# Binding an acidic patch on a dioxygenase ferredoxin

How does a binder grip a surface where nonpolar side chains lie among carboxylates? Covering nonpolar groups is generally favorable, but taking water away from a charged group is costly unless a polar partner replaces it. This is the problem posed by a site on the ferredoxin subunit of 3-phenylpropionate/trans-cinnamate dioxygenase from Actinomycetes.

Target sequence: MADFHDAVPVDWIGPGETATVIVDGFPVAVANVDGEYFAFQNLCPHQGSVLGGRPLDEGCFIICPQHASRYDVRTGTCVRPSSSDGFNQDLMVFPTRVEDEVVQIQL

Starting minibinder, 78 residues: QMSFEEILATIPNPKMREAFREAYEQLKKRMPGMTAKEAFKEFRKILLKIIKERGLPKSDAPPPSLIAFRRRLRALLN

Structure prediction before any mutation:
């Protein structure tokens, strides 16, 4: 049974912000969408640009800096494909919860 | 609860340890009257500014150290 791992205090990541967090040796991106926390793969599935640490667009989307693919961080859904070649693979997302003011992530 | 020196010892990068210490020293000047939540948010603001000024990678602020410090502030401030 996969355990939830402590990732980061809730107040480390403000609304509309994201951060890269190392969980059990893996870099994971964590987003704060209006007080709810979502976790997803830290690297864009297209060519591996770092997503964690980028601000959210319109409160819930993250944009890859390389080719402007756009993802809904709540679901991982690619909502705008890569501008270079139309690549549109969704982000891998991870279950999250908040326990004792700490974001926890299940890998 | 870990002491502040014990928390610093969990940070492998000595420049990040120094950044934590300096951020805490600045925070202490403002802490009177703050809740633990307010204090941690102020600490984050100070620490991120120091990290940026010194060109330190943000990932060198390890999550276990941040969690331990947040818990220590709760113990100190309620």
């Amino acid at each position: 049974m996969a355990d939830f791992h402590d990732a980061v205090p809730v107040d480390w990541i403000g609304p509309g912000e994201t951060a890269t967090v190392i969980v059990d040796g893996f870099p994971v991106a964590v987003a704060n969408v209006d007080g709810e926390y979502f976790a997803f793969q830290n690297l864009c599935p297209h060519q591996g640009s770092v997503l964690g640490g980028r601000p959210l667009d319109e409160g819930c989307f993250i944009i890859c800096p390389q080719h402007a693919s756009r993802y809904d961080v709540r679901t991982g859904t690619c909502v705008r494909p890569s501008s270079s070649d139309g690549f549109n693979q969704d982000l891998m997302v991870f279950p999250t919860r908040v326990e004792d003011e700490v974001v926890q992530i299940q890998l | 609860q870990m002491s502040f020196e014990e928390i610093l010892a969990t940070i492998p990068n000595p420049k990040m340890r120094e950044a934590f210490r300096e951020a805490y020293e600045q925070l202490k000047k403002r802490m009177p009257g703050m809740t633990a939540k307010e204090a941690f948010k102020e600490f984050r603001k100070i620490l991120l500014k120091i990290i940026k000024e010194r060109g330190l990678p943000k990932s060198d602020a390890p999550p276990p150290s941040l969690i331990a410090f947040r818990r220590r502030l709760r113990a100190l401030l309620n």

Every structure and binding effect here is a prediction model's estimate, and none is measured. Each mutant is made from, and compared with, the best design so far, called the incumbent. Replacements are always in the binder.

## The helices facing the target's Pro9 and Trp12

The first mutant is Phe40→Tyr/Arg71→Lys. Phe40, in binder helix 3, rests against the target's Pro9, Asp11 and Trp12, while Arg71, in helix 4, forms a salt bridge with target Asp6. The pair is predicted to worsen binding greatly, and no reliable bound arrangement emerges. Burying a new hydroxyl may be costly, but either replacement could be responsible.

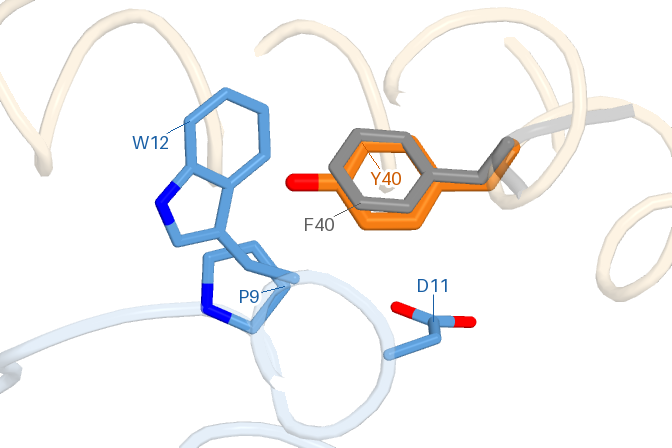
Phe40→Tyr laid onto the incumbent's pose, with the old side chain gray, the new one orange, and target Pro9, Asp11 and Trp12 blue. The close-ups each come from a single predicted structure, whose polar contacts are dashed; the description keeps to bonds found in a majority of the models.

Phe40→Leu/Leu66→Asn changes the same phenylalanine and a helix 4 leucine that touches target Pro9 and Trp12. With these replacements, the binder likely ranks far below the incumbent. Its placement is uncertain, though a smaller side chain and a polar amide would plausibly cover the target's rings less well.

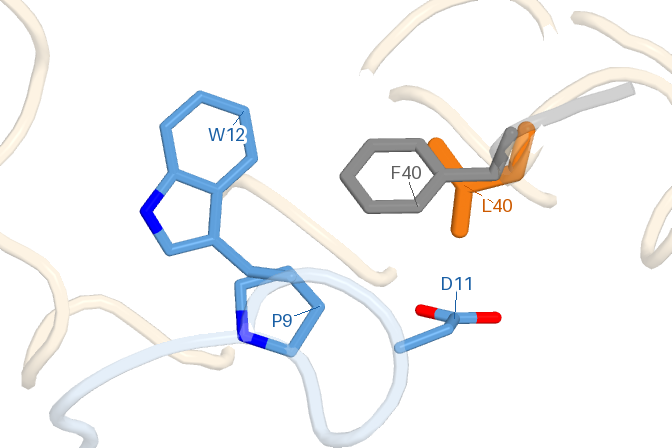
Phe40→Leu laid onto the incumbent's pose, beside target Pro9, Asp11 and Trp12.

Next comes Arg44→Lys/Pro63→Lys. Arg44, in helix 3, lies against target Trp12, hydrogen-bonds to its backbone and pairs with target Glu17. Pro63, in helix 4, only grazes target Ala7, Val21 and Ile22. Modelled with the target, this mutant seems a much weaker binder. It has no dependable pose to show which replacement matters.

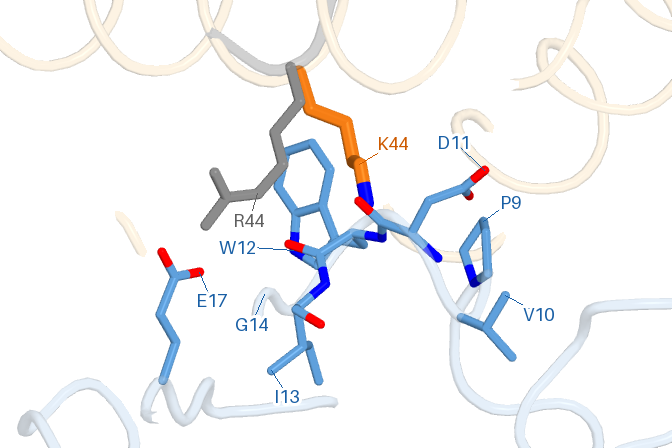
Arg44→Lys laid onto the incumbent's pose, with target Pro9 through Gly14 and Glu17.

Pro63→Lys alone isolates that light contact with target Ala7, Val21 and Ile22. The result is a large loss of predicted affinity, again without a settled complex. This replacement could account for the previous result, leaving the effect of Arg44→Lys open. A long, charged side chain may fit poorly against this nonpolar patch, or proline's rigidity may help shape the helix.

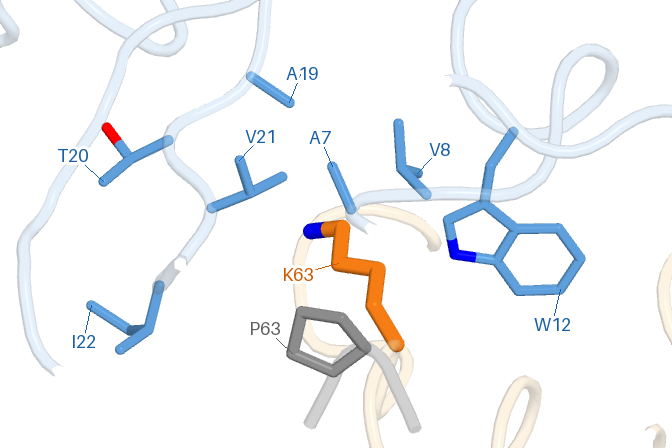
Pro63→Lys among target residues including Ala7, Val8, Val21 and Ile22.

## Helix 4 and the preceding loop

Consider Ala61→Met/Arg70→Lys. Ala61, in the loop, has no lasting contact with the target. Arg70, in helix 4, touches target Pro9 and forms salt bridges with Asp11 and Glu101. The pair is predicted to improve binding greatly, and this mutant becomes the incumbent.

Met61 now lies against target Trp12, while Lys70 pairs with target Asp6 and touches Val102. Elsewhere, binder Lys58 gains a hydrogen bond to the backbone of target Asp11, and binder Ile67 loses contact with target Val102. Fuller burial of the tryptophan and rearranged charge pairing may both help, but their contributions cannot be separated.

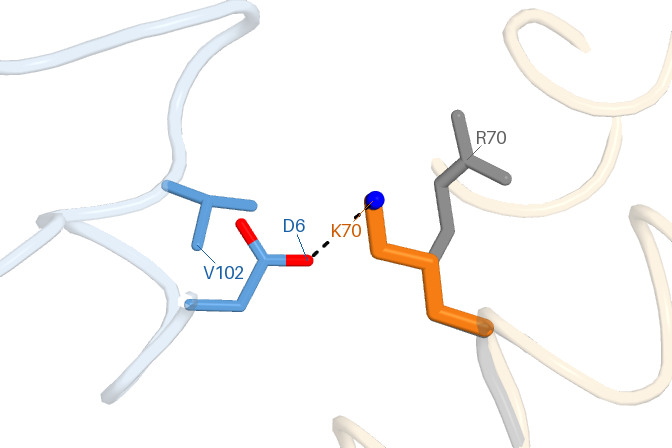
Arg70→Lys, with the old binder laid onto the new pose, beside target Asp6 and Val102.

Pro64→Glu alters a helix 4 residue that touches target Ile22. With this replacement, the binder likely ranks above the incumbent, so Glu64 is carried forward with Met61 and Lys70. The glutamate touches the same isoleucine, and the contacts do not explain the predicted gain. One possibility lies within the binder, since glutamate is often favorable near a helix's amino end.

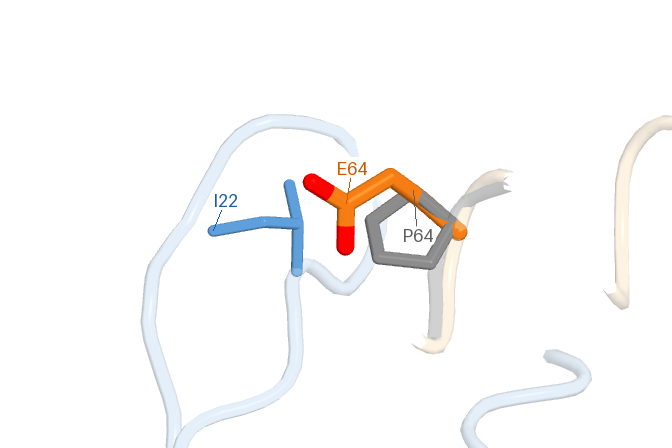
Pro64→Glu next to target Ile22.

Lys70→Ala trims away the side chain that pairs with target Asp6 and touches Val102. In the modelled complex, this mutant seems a weaker binder. Ala70 makes no persistent contact, although binder Arg74 picks up a salt bridge to Asp6. That substitute apparently falls short of the lysine's combination of charge pairing and packing.

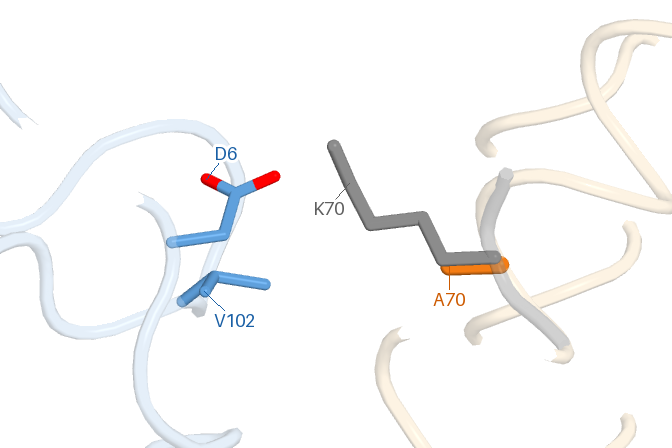
Lys70→Ala with target Asp6 and Val102.

## The tryptophan and the surrounding carboxylates

Leu48→Phe/Leu66→His changes leucines that both meet target Trp12. Leu48, in helix 3, also touches target Asp11, and Leu66 touches target Pro9. Predicted affinity falls sharply, and the binder cannot be placed with confidence. Rigid rings may fit badly where the leucines sit, though neither replacement is tested alone.

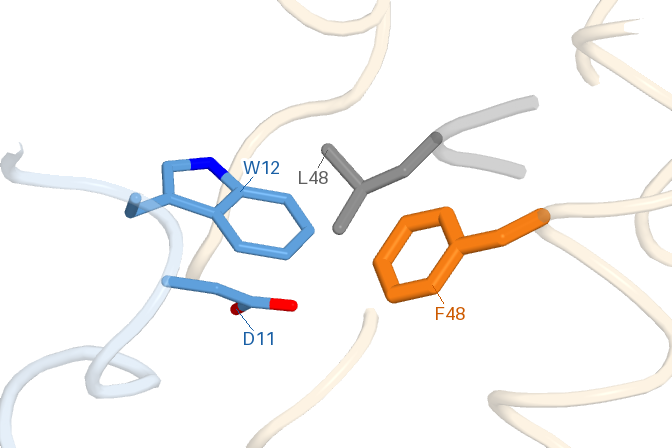
Leu48→Phe with target Asp11 and Trp12.

Consider Arg44→Leu. In the present incumbent, Arg44 lies along target Pro9, Asp11 and Trp12 and forms salt bridges with Asp11 and Glu101. The replacement is expected to worsen binding greatly.

Leu44 still touches Asp11 and Trp12 but cannot pair with a carboxylate. Binder Lys37 loses its contacts with target Asp100, and binder Lys41 stops packing against target Glu101 and gains a salt bridge to Asp11. Binder Lys58 gains links to target Glu17 and the Trp12 backbone. These shifts suggest that arginine helps position helix 3 across the acidic surface.

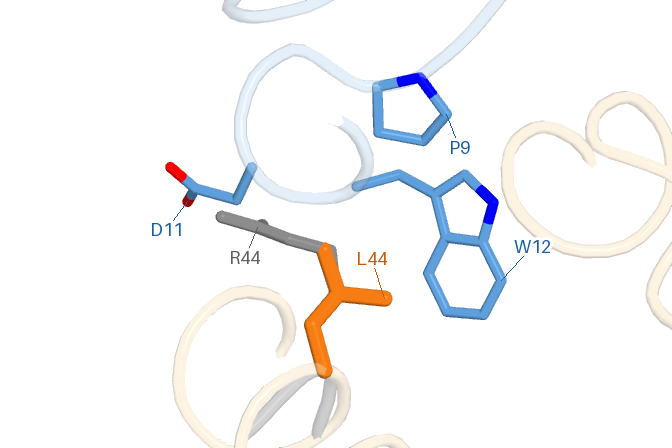
Arg44→Leu, with the old binder laid onto the new pose, beside target Pro9, Asp11 and Trp12.

Lys70→Asn/Arg74→Tyr acts on helix 4, where Lys70 engages target Asp6 and Val102 and Arg74 just brushes Asp6. With this pair, the binder is predicted to rank far below the incumbent, and no convincing complex forms. A plausible reason is that neither position now offers Asp6 a positive charge, whereas Arg74 can step in for the alanine mutant.

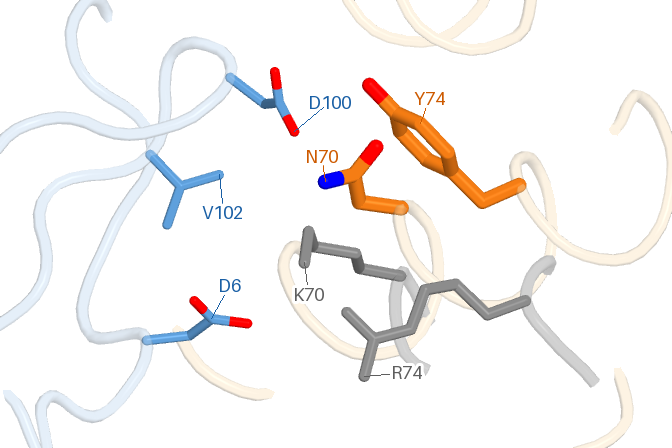
Lys70→Asn/Arg74→Tyr with target Asp6, Asp100 and Val102.

Arg44→Lys/Glu64→Arg changes the arginine that bridges target Asp11 and Glu101 and reverses the charge beside target Ile22. Modelled in complex, the mutant seems a much weaker binder.

Lys44 keeps the Asp11 salt bridge and Trp12 contact and hydrogen-bonds to the backbone of target Val10, but it no longer pairs with Glu101. Arg64 has no stable partner. Binder Lys37 moves from target Asp100 to Glu101, against which binder Lys41 stops packing, and binder Ile51 and Lys58 make new contacts with Trp12. Lysine may lack the span of arginine's guanidinium group, but the loss could also come from position 64.

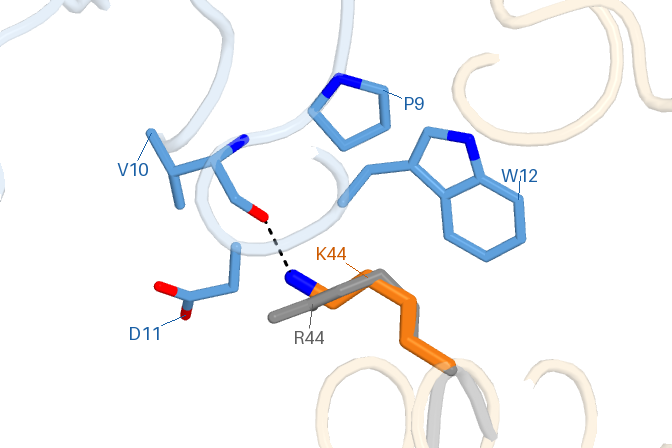
Arg44→Lys, with the old binder laid onto the new pose, beside target Pro9, Val10, Asp11 and Trp12.

Lys41→Phe/Leu48→Val lies wholly in helix 3. Lys41 rests against target Glu101 in a salt bridge, and Leu48 covers target Asp11 and Trp12. The computed outcome is a large affinity loss, with no trustworthy pose. Phenylalanine cannot balance a carboxylate and valine has less reach than leucine, so both may contribute.

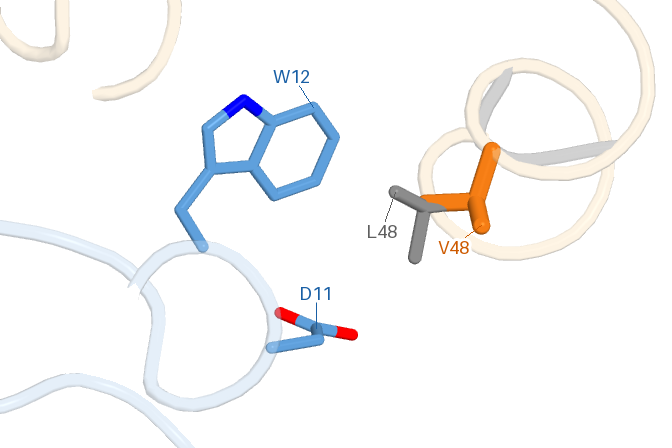
Leu48→Val laid onto the incumbent's pose, with target Asp11 and Trp12.

## Along the target chain from Asp6 to Trp12

Consider Lys58→His, in the binder's loop. Lys58 hydrogen-bonds to the backbone of target Asp11, lies against Trp12 and bonds to that tryptophan through its own backbone. The replacement is predicted to worsen binding. His58 only skims both residues, probably because a short ring cannot reproduce lysine's flexible stem and distant amino group.

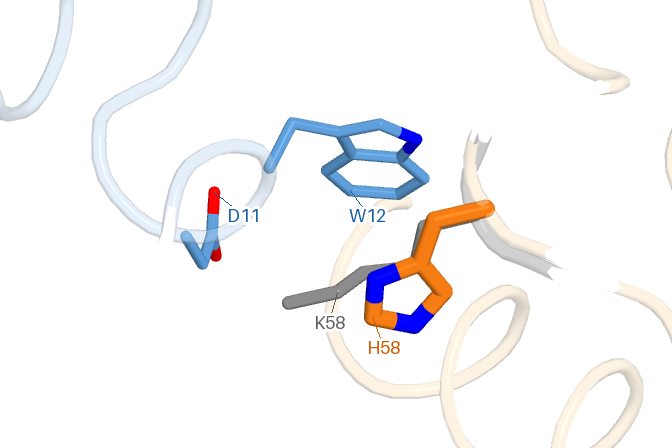
Lys58→His with target Asp11 and Trp12.

Leu66→Met exchanges one nonpolar side chain for another against target Pro9 and Trp12. With methionine, the binder is expected to rank below the incumbent. Met66 keeps both partners, but binder Phe40 loses its packing against Pro9, as does binder Arg44 against Trp12. Leucine's branched shape may let the surrounding residues seat properly.

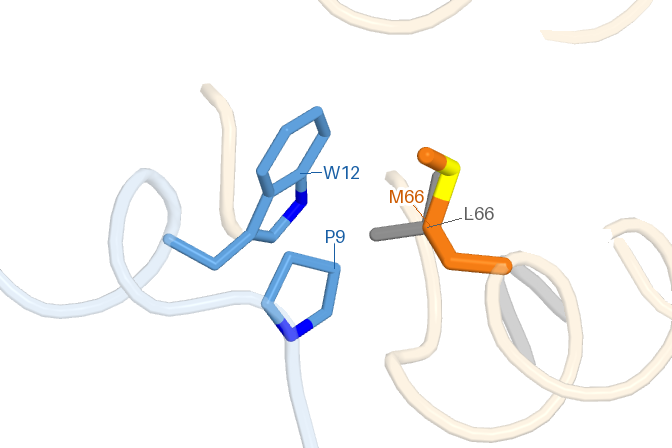
Leu66→Met against target Pro9 and Trp12.

Ile67→Leu moves a branch point in a helix 4 side chain that touches target Asp6 and Ala7. The modelled mutant seems a weaker binder. Leu67 touches the same residues, so the contacts offer no explanation, although a finer difference in fit is possible.

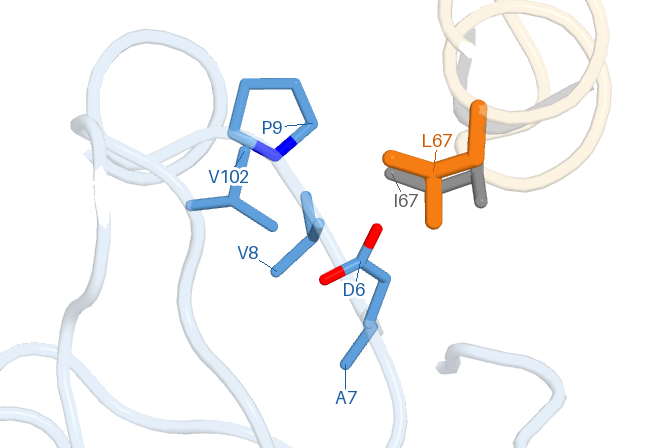
Ile67→Leu with target Asp6 through Pro9 and Val102.

Lys58→Tyr puts an aromatic ring at the loop position that holds target Trp12 and the Asp11 backbone. Predicted affinity drops steeply, and the bound position becomes uncertain. Together with the histidine mutant, this suggests that a slender, flexible hydrogen-bond donor suits the position better than a ring.

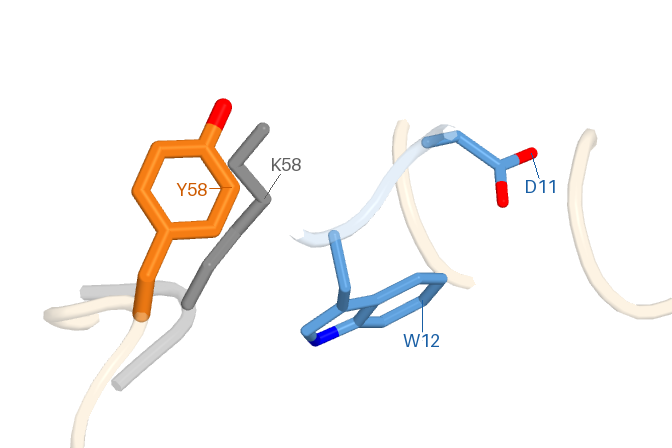
Lys58→Tyr laid onto the incumbent's pose, with target Asp11 and Trp12.

Now consider Ile67→Lys, which places a positive charge where isoleucine meets target Asp6 and Ala7. It is predicted to worsen binding greatly and yields no well-defined complex. Since leucine also falls short, the position probably rewards isoleucine's particular nonpolar shape, despite the nearby carboxylate.

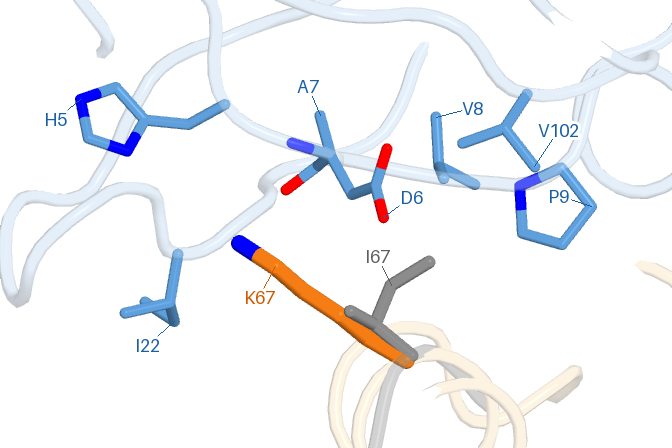
Ile67→Lys laid onto the incumbent's pose, among target residues including Asp6, Ala7, Pro9 and Val102.

Lys41→Arg/Leu48→Val again changes the lysine paired with target Glu101 and the leucine over target Asp11 and Trp12. With this pair, the binder is predicted to rank below the incumbent. Arg41 preserves the packing and salt bridge with Glu101, while Val48 keeps Trp12 but loses Asp11. That lost contact may explain the decline, though arginine could share the cost. The loss is milder than with Lys41→Phe/Leu48→Val, which differs only at position 41, suggesting that positive charge is useful there.

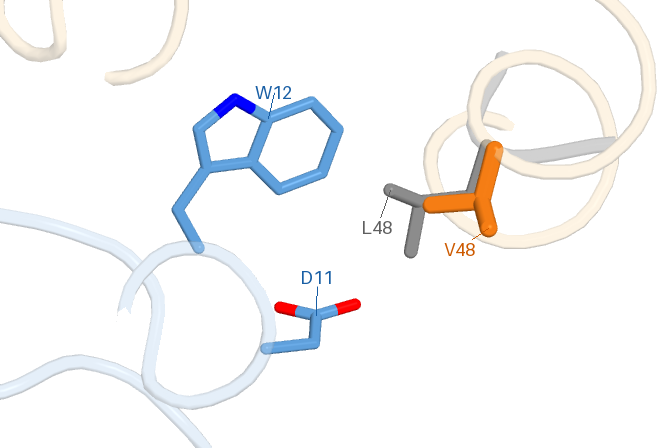
Leu48→Val with target Asp11 and Trp12.

## The interface as a whole

The best design carries Ala61→Met/Pro64→Glu/Arg70→Lys. It is predicted to bind far better than the starting design, and its interface is modelled with confidence.

Final sequence: QMSFEEILATIPNPKMREAFREAYEQLKKRMPGMTAKEAFKEFRKILLKIIKERGLPKSDMPPESLIAFKRRLRALLN

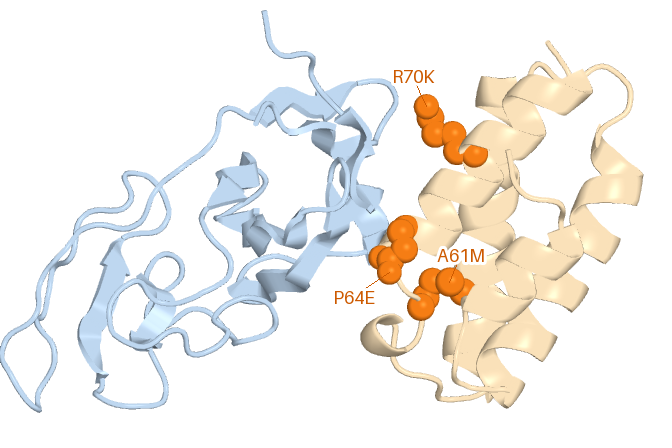
The final complex, with the target pale blue, the binder pale orange and the side chains that differ from the start as orange spheres.

The predictions favor a closely fitted nonpolar cover for the target's Pro9 and Trp12. Binder Leu47, Leu48, Met61 and Leu66 surround the tryptophan, and Phe40 and Leu66 meet the proline. Nearby, binder Pro63 rests on target Val8 and Val21, and binder Ile67 on target Asp6 and Ala7. Glutamate is preferred to proline at binder position 64, for reasons that remain unclear.

Around this core, they favor long, positively charged binder side chains with specific target partners: Lys37 with Asp100, Lys41 with Glu101, Arg44 with Asp11 and Glu101, Lys70 with Asp6, and Lys58 with Trp12 and the Asp11 backbone. Single replacements support this most directly at positions 44, 58 and 70.

They disfavor removing the charge at binder position 44 or 70, placing a ring at 58, and introducing lysine at 63 or 67, however acidic the surrounding target surface. Even methionine at 66 or leucine at 67 lowers predicted affinity, so the nonpolar positions appear to need a matching shape as well as matching chemistry.